Engineer: The chemical problem here is a greasy groove with polar edges. The target is a winged helix-turn-helix domain-containing protein from a Planctomycetaceae bacterium. Its site offers leucines, an isoleucine and alanines from its helices, but two glutamates sit along one side and a loop with an asparagine along another. A binder must fill the groove without burying polar groups that go unsatisfied. The binder is a nanobody, and numbering simply runs along each chain.

Target sequence: MSHEPEDTPPESPAGHHISIGLAAGEIWEYLKEHGPATQTRLTRELNLPRDLVLQGIGWLAREEKLVFREVRRSRLIELA

Starting nanobody: EVQLVESGGGLVQAGGSLRLSCVASGITVKIYMMAWYRQPPGNERDWVATISRFASSEADSVKGRFTVSRDNAKNTLYLQMNSLEPEDTATYYCWDFKNQIWGQGTLVTVSS

Predicted complex (target, then binder):
Amino acid sequence: MSHEPEDTPPESPAGHHISIGLAAGEIWEYLKEHGPATQTRLTRELNLPRDLVLQGIGWLAREEKLVFREVRRSRLIELA
Amino acid sequence: EVQLVESGGGLVQAGGSLRLSCVASGITVKIYMMAWYRQPPGNERDWVATISRFASSEADSVKGRFTVSRDNAKNTLYLQMNSLEPEDTATYYCWDFKNQIWGQGTLVTVSS
């Protein structure tokens, strides 16, 4: 047991990119089922780390699958 | 306090199969996204597989041979390992994305 793991996963490009892509899928499915949501609501409802949710949002945005709307004092994220 | 415990490792001949388990305890919320990593002797920890609620993915080196799955009722993550090769020899760890914790690991040794 002398080789205990670090606090974060090893830096593997494939593993890191896969995690972001899978988180993007979780976000996509949530938005499809529940409609527009804020980043804060996505983080809470998906039970994922905030950073990973933000990375997943970026992934979907890069793929042009999101629309961002400013409503009152909030930014709503929804499927395009 | 959330803890992850891997089991199912052991010695197996090349071509054989093993099924690893990772049991999560101390959970107060559902864990939706988990992963398997492995650390070969003398090497860095490598990504093996990740599963979410809606999809999973495995590393190219194990694709078609390893399958990640989960049993939400038992809070258990699985790794089915088939057609094992000596290069699969490693300590296998599970990872929980929500709580950002590792298990203690389970050793798999594949002999030729």

Analyst: One caution first: every structure and every effect discussed here comes from computed interface scores, and nothing has been measured in the laboratory. In the starting model, the binder's Met33 sits in the groove among the target's Ser19, Leu22, Leu48 and Leu52. Tyr32 lies on the target's Leu46 and Asn47, Arg53 and Phe54 lie along Glu26, and Trp47 covers Ala14, Gly15 and Ile18.

Engineer: Take S57G first, in CDR2. What does Ser57 do?

Analyst: It rests against the target's Ile18, a polar side chain facing a greasy one. The substitution is predicted to be helpful, so Gly57 joins the running best. Glycine keeps only a faint contact with the target's Ile18 and Leu22. Elsewhere, Tyr32 gains a hydrogen bond to the backbone of the target's Glu45, while Ser52 loses one to Glu26. A likely reason is that removing a small polar group from beside isoleucine costs little and gives the loop room to settle.

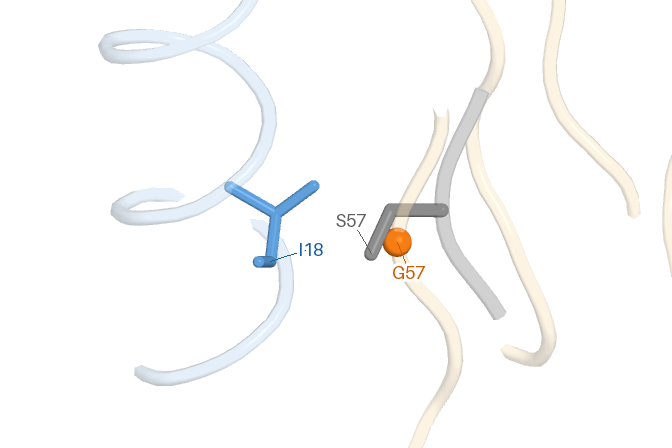
S57G, with the old side chain in gray, the new residue in orange and the target's Ile18 in blue. Only one of the repeated predictions is pictured each time, with dashes for its possible hydrogen bonds; only those that persist from model to model count as bonds in the text.

Engineer: Next, three substitutions together: Y32F and M33T in CDR1, and F54H in CDR2.

Analyst: In the running best, Tyr32 touches the target's Glu26, Leu46, Asn47 and Leu48, and its side chain bonds to the backbone of Glu45. Met33 fills the groove between Ser19, Leu22, Ala23, Leu48 and Leu52, and Phe54 lies on Glu26 and Glu29. Together the changes are predicted to be strongly harmful, and the running best stands. Phe32 keeps only Asn47 and Thr33 only Leu48, although His54 does gain hydrogen bonds to Glu26. The trial can't divide the blame, but shrinking a long greasy side chain to threonine probably leaves the groove underfilled.

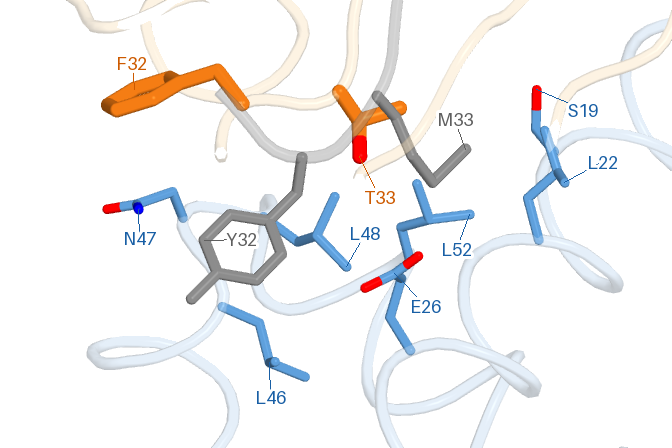
Y32F and M33T, beside the target's Ser19, Leu22, Glu26, Leu46, Asn47, Leu48 and Leu52.

Engineer: F97Y, in CDR3, adds just a hydroxyl. Phe97 touches the target's Ser19 and Leu52. Does the extra group matter?

Analyst: The trial is predicted to be harmless, with no real change, so Phe97 stays. Tyr97 keeps both contacts and adds a hydrogen bond to Ser19. That bond seems to bring no net gain, perhaps because the hydroxyl gives up contact with water to make it.

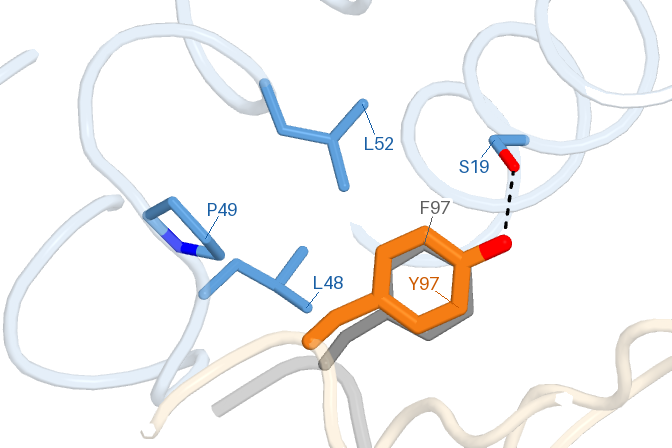
F97Y, with the target's Ser19, Leu48, Pro49 and Leu52.

Engineer: And T50Y? Thr50, in CDR2, sits against the target's Leu22. A large aromatic ring could cover more of it.

Analyst: It is predicted to be strongly harmful, and Thr50 is kept. Tyr50 still touches Leu22, but the whole nanobody shifts on the target. Met33 leaves Ser19 and moves onto Glu26, and Tyr32 loses both Leu46 and its bond to the backbone of Glu45. The simplest inference is size: the ring appears too big for the space threonine occupies.

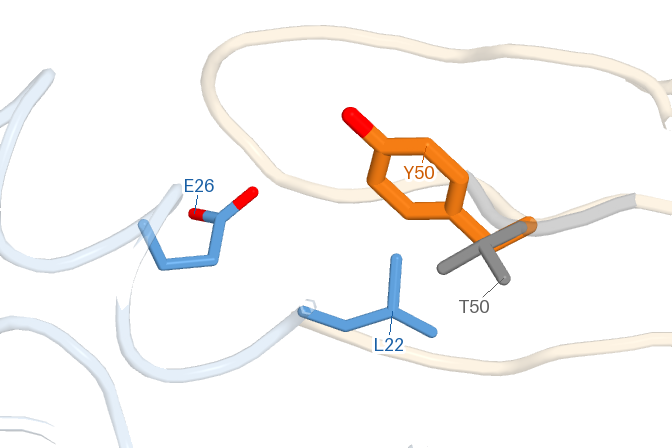
T50Y, with the old binder laid onto the new pose, near the target's Leu22 and Glu26.

Engineer: Now a set of three: I31N and M34L in CDR1, with A55G in CDR2. Do the old residues do much?

Analyst: Very little directly. Ile31 and Met34 make no steady contact with the target, and Ala55 only grazes Leu22. As a set, the substitutions are predicted to be helpful, and all three are carried forward. Asn31 now makes a backbone hydrogen bond to the target's Asn47, replacing one from Lys30. Leu34 still makes no steady contact, and Gly55 only brushes Leu22. Phe54 reaches Leu22 and Gly25, and Ser52 bonds to Glu26, though Tyr32 gives up Leu46 and its bond to Glu45. Swapping an idle greasy residue for a polar one beside Asn47 is plausible chemistry, but the three effects aren't separated.

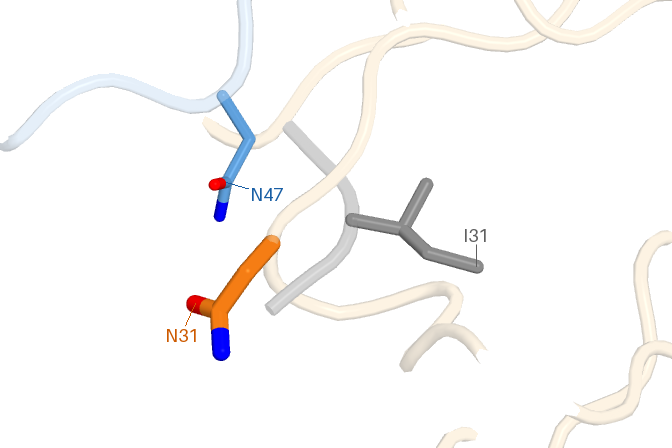
I31N, facing the target's Asn47.

Engineer: S56T is a small step in CDR2, adding one methyl group. What is near Ser56?

Analyst: Only the target's Leu22, and that contact is marginal. The substitution is predicted to be harmless and makes no real difference, so Ser56 remains. Thr56 has the same faint contact. This position seems to lie at the margin of the interface, where a methyl group finds little to press against.

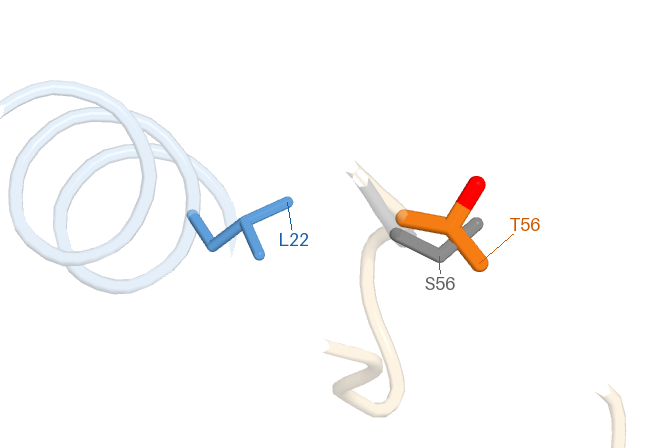
S56T, near the target's Leu22.

Engineer: Then Y32R. Tyr32 now rests on the target's Asn47. Could a long, charged side chain do that job?

Analyst: The prediction is strongly harmful, and Tyr32 stays. Arg32 hardly meets Asn47. The backbone bond from Asn31 to Asn47 disappears, as does Met33's contact with Ser19, while Phe97 picks up Ser19. This is a single substitution, so the penalty belongs to it. Arginine gives up the flat aromatic ring and brings a charge that finds no partner here.

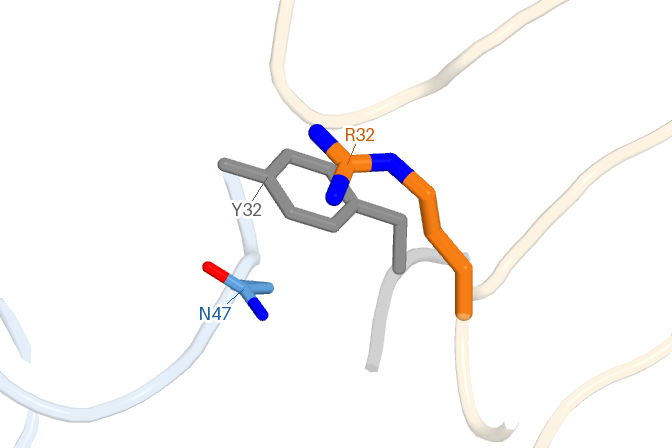
Y32R, beside the target's Asn47.

Engineer: F97Y again, now on the newer background. Has Phe97 changed its surroundings?

Analyst: Yes, it now lies on the target's Pro49. Even so, the substitution is again predicted to be harmless, neither gaining nor losing noticeably, and Phe97 is retained. Tyr97 keeps Pro49 and also touches Ser19, this time without a hydrogen bond. An aromatic ring is present either way, which probably explains the tolerance.

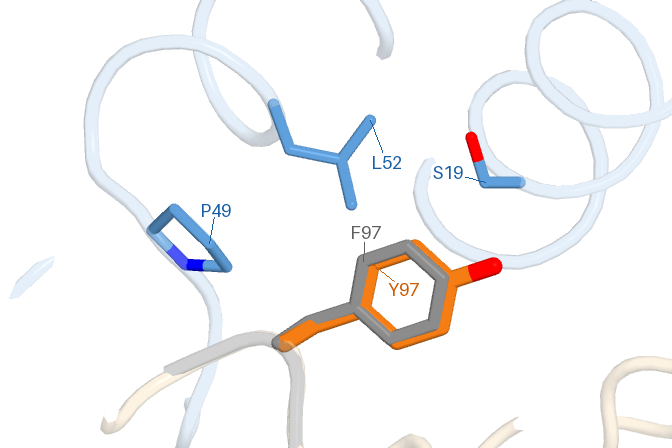
F97Y on the newer background, with the target's Ser19, Pro49 and Leu52.

Engineer: Another set: N31R and Y32P in CDR1, plus F97I in CDR3.

Analyst: Before the change, Asn31 makes its backbone bond to the target's Asn47, Tyr32 rests on that same residue, and Phe97 lies on Pro49. The combination is predicted to be strongly harmful and is dropped. Arg31 has no steady contact, and Pro32 hardly meets Asn47. Ile97 does hold Pro49, and Arg53 gains a backbone bond to Glu26. The loss can't be pinned on one residue, though the set removes the aromatic ring at 32 and stiffens the loop with proline.

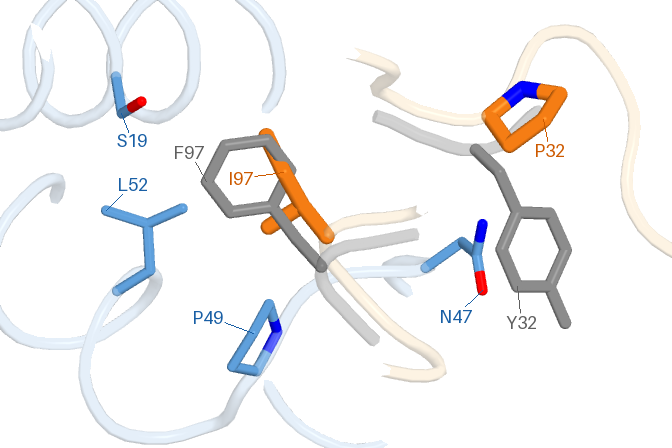
Y32P and F97I, with the target's Ser19, Asn47, Pro49 and Leu52.

Engineer: G57F returns to the glycine gained at the outset. It only grazes the target's Ile18. Wouldn't phenylalanine suit a greasy neighbor better?

Analyst: It is predicted to be strongly harmful, so Gly57 stays. Phe57 does what you would hope on paper, lying against both Ile18 and Leu22, and Phe97 gains Ser19 as well. The contacts alone don't explain the penalty. Bulk is the likely cause, with a large ring forced into a spot that suits almost no side chain.

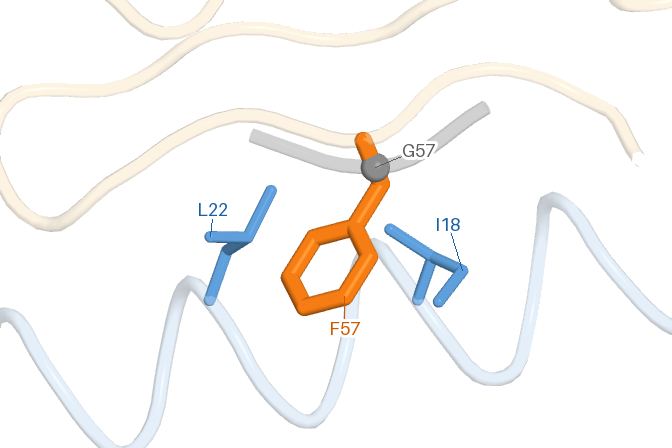
G57F, with the target's Ile18 and Leu22.

Engineer: Three more together: Y32S, F54L and F97H.

Analyst: Tyr32 rests on the target's Asn47. Phe54 spans Leu22, Gly25, Glu26 and Glu29, and Phe97 covers Pro49. The set is predicted to be harmful, and none of it is adopted. Ser32 forms a hydrogen bond to Asn47 and His97 one to Ser19, but Leu54 keeps only Gly25 and Glu26. Ser52 also loses its bond to Glu26, and Thr50 its contact with Leu22. Two aromatic rings and a smaller greasy surface replace three rings, so the new hydrogen bonds may not repay the lost coverage. No single change can be blamed.

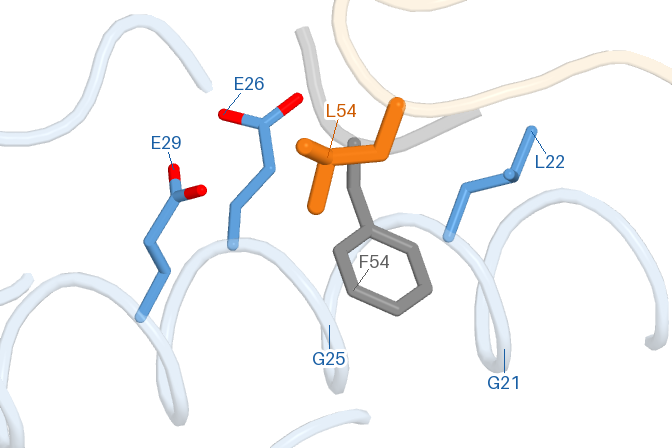
F54L, with the target's Gly21, Leu22, Gly25, Glu26 and Glu29.

Engineer: K98Q removes a positive charge from CDR3. Lys98 touches the target's Asn47 and Leu48. Is the charge needed?

Analyst: Apparently not. The trial is predicted to be harmless, leaving things about level, and Lys98 is kept. Gln98 touches the same two residues. Neither has a charge to pair with lysine, so a neutral side chain of similar reach plausibly serves as well.

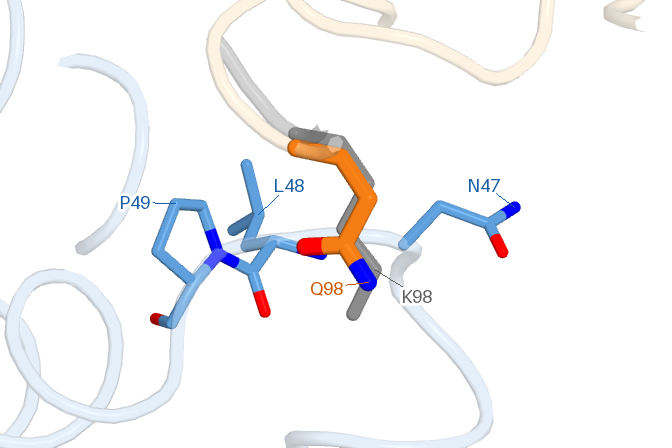
K98Q, with the target's Asn47, Leu48 and Pro49.

Engineer: Y32R comes back with company: G57A in CDR2 and Q100K in CDR3.

Analyst: Tyr32 is on the target's Asn47, Gly57 grazes Ile18 and Gln100 grazes Thr8. The trio is predicted to be strongly harmful, and the running best is unchanged. Arg32 again has only a weak hold on Asn47, and the backbone bond from Asn31 is lost again. Ala57 rests on Ile18, while Lys100 faintly meets Pro49 and Asp51. Y32R was strongly harmful by itself, so it could account for much of this. What G57A and Q100K contribute remains unknown.

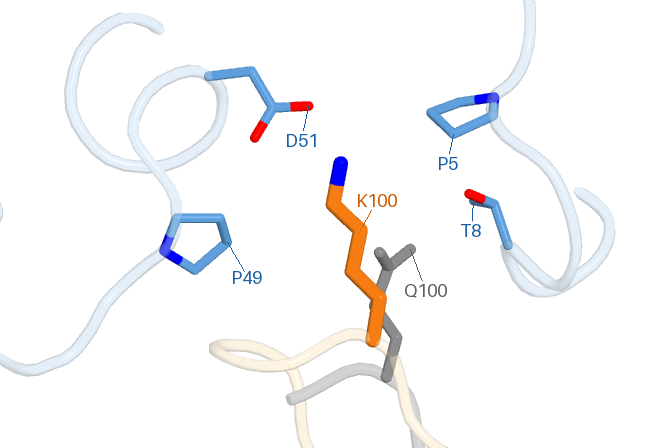
Q100K, with the target's Pro5, Thr8, Pro49 and Asp51.

Engineer: Next, N31Y, S52T and G55A at once. What is at stake?

Analyst: Asn31 has its backbone bond to the target's Asn47. Ser52 touches Leu22 and hydrogen-bonds to Glu26, and Gly55 brushes Leu22. Together they are predicted to be strongly harmful, so all three revert. Oddly, the local contacts survive: Tyr31 keeps the backbone bond, Thr52 keeps the bond to Glu26, and Ala55 still brushes Leu22. The losses lie elsewhere, with Met33 leaving Leu22 and Trp47 leaving Ala14. All three new side chains are larger, so crowding is a fair guess, but not one that can be assigned to a position.

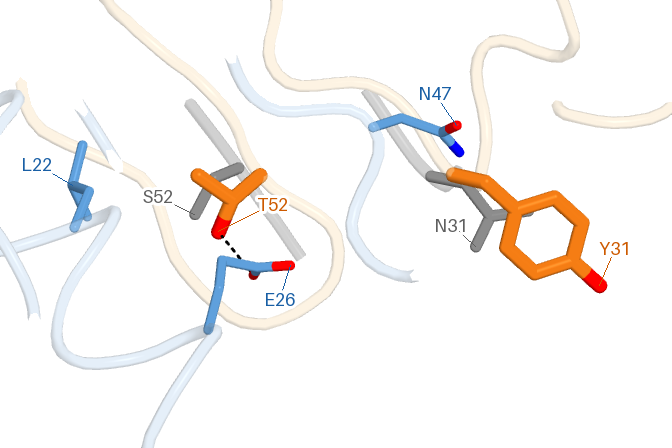
N31Y and S52T, with the target's Leu22, Glu26 and Asn47.

Engineer: S52G would delete that hydrogen bond to the target's Glu26, along with the contact on Leu22. Surely that costs something?

Analyst: The prediction is the reverse: the substitution is helpful, and Gly52 enters the running best. Glycine only skims Leu22 and Glu26, and Phe54 pulls away from Leu22 and Gly25. In return, Arg53 gains a backbone hydrogen bond to Glu26. The contact list shows more lost than gained, so it doesn't fully explain the benefit. One possibility is that serine's polar group was costly to bury and its bond only just paid for it.

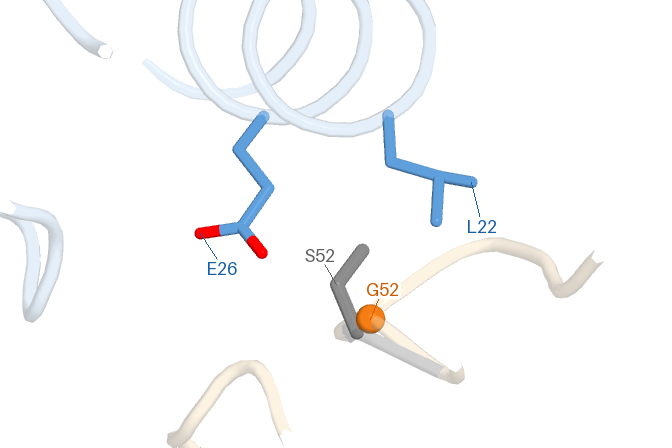
S52G, with the target's Leu22 and Glu26.

Engineer: M33F tests the middle of the groove. Met33 touches the target's Ser19, Leu22, Ala23, Leu48 and Leu52. Phenylalanine is greasy too.

Analyst: Still, it is predicted to be harmful, and Met33 remains. Phe33 keeps the leucines and Ala23, but loses Ser19 and comes up against Glu26. The groove probably favors methionine's slim, flexible chain over a rigid ring, which also ends up beside an acid.

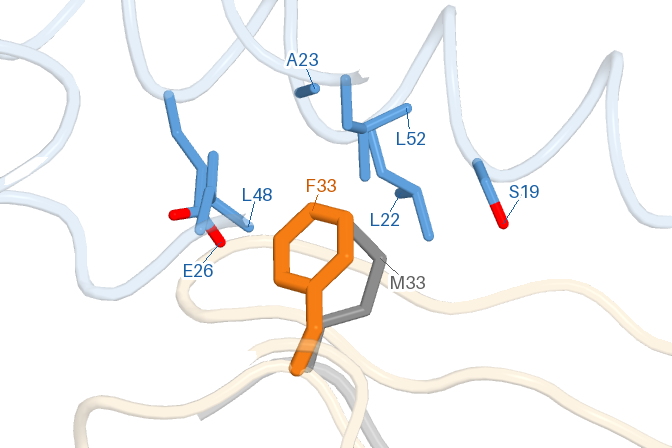
M33F, with the target's Ser19, Leu22, Ala23, Glu26, Leu48 and Leu52.

Engineer: And M33Y, at the same place, with a hydroxyl that could find a partner?

Analyst: It finds partners, with side-chain hydrogen bonds to the backbone of the target's Ser19 and Ala23. Yet this one is predicted to be strongly harmful, and Met33 is kept once more. Tyr33 also touches Ser19, Leu22, Glu26, Leu48 and Leu52. A rigid ring again seems a poor fit, and the added polar group in a greasy groove is a likely extra cost.

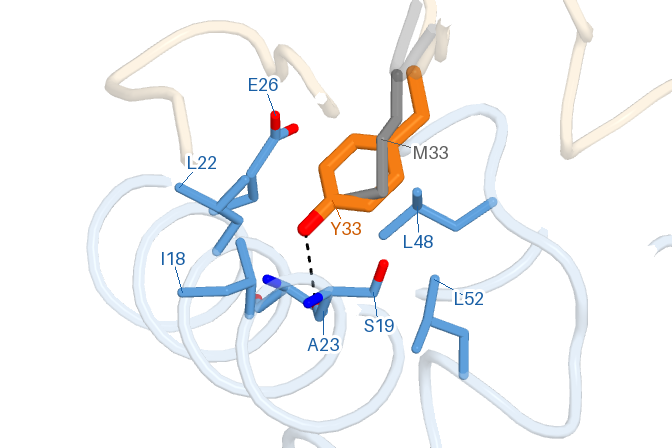
M33Y, with the target's Ile18, Ser19, Leu22, Ala23, Glu26, Leu48 and Leu52.

Engineer: F97I alone, then. Phe97 lies on the target's Pro49. Does the ring itself matter?

Analyst: Seemingly not. The change is predicted to be harmless, with the two versions practically equal, and Phe97 stays in place. Ile97 still covers Pro49. Tyr32 gains a hydrogen bond to Asn47, and Arg53 gains a salt bridge to Glu26 and a bond to the backbone of Glu45, yet the overall prediction hardly moves. Either greasy side chain appears to suit the proline.

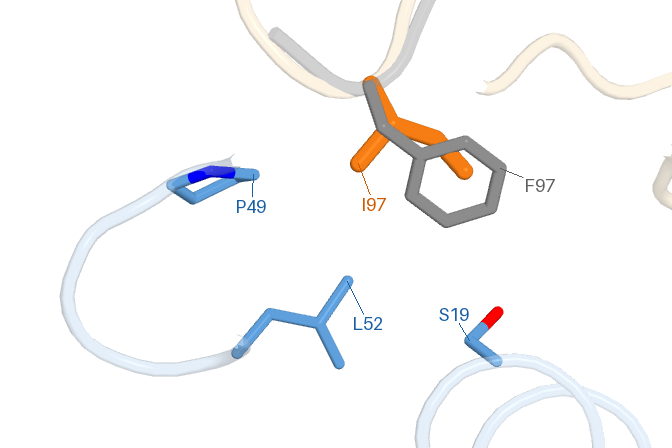
F97I, with the target's Ser19, Pro49 and Leu52.

Engineer: Which design stands at the end?

Analyst: The one carrying I31N, M34L, S52G, A55G and S57G, predicted to be far better than the starting nanobody, with a confidently modelled interface.

Final nanobody: EVQLVESGGGLVQAGGSLRLSCVASGITVKNYMLAWYRQPPGNERDWVATIGRFGSGEADSVKGRFTVSRDNAKNTLYLQMNSLEPEDTATYYCWDFKNQIWGQGTLVTVSS

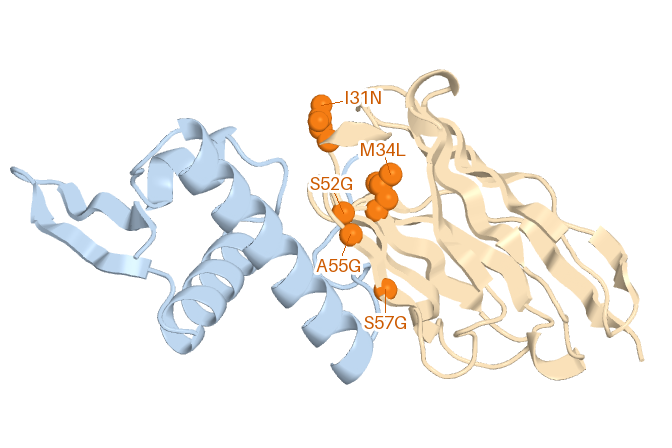
The whole final complex, with the target in pale blue, the binder in pale orange and the side chains that differ from the start as orange spheres.

Engineer: So what does this target want from a binder?

Analyst: The predictions favor a slim, flexible, greasy side chain at 33, deep among the target's Ser19, Leu22, Ala23, Leu48 and Leu52. Methionine serves, while both aromatic replacements are predicted to hurt. At 32 they favor tyrosine over Asn47. Arginine is harmful there by itself, and phenylalanine, proline and serine appear only in losing sets.

Engineer: And CDR2?

Analyst: Keep it small where it crosses Ile18 and Leu22. Glycine is favored at 52 and 57, and threonine over tyrosine at 50. Glycine at 55 came in with a helpful set, so its own share is unproven, as are those of Asn31 and Leu34. Phe54 lies along Glu26 and Glu29, and its replacements lost only in company, so keeping it is the cautious choice. Arg53 suits the acidic Glu26, though no trial changes it.

Engineer: Where is there freedom?

Analyst: At 97, phenylalanine, tyrosine and isoleucine are predicted to be about equal near Pro49; histidine was tried only in a losing set. Lysine or glutamine works at 98, and serine or threonine at 56. At the edge, Trp47 covers Ala14, Gly15 and Ile18, while Tyr37, Arg45, Trp95 and Trp102 meet Pro9 and Pro10, all untested by substitution.

Engineer: And the main thing to avoid?

Analyst: Adding bulk or hydrogen bonds simply because a partner is nearby. G57F gains greasy contact and M33Y gains hydrogen bonds, yet both are predicted to be strongly harmful, while S52G gives up a bond and is predicted to help. For this target, the predictions favor fit over the number of contacts.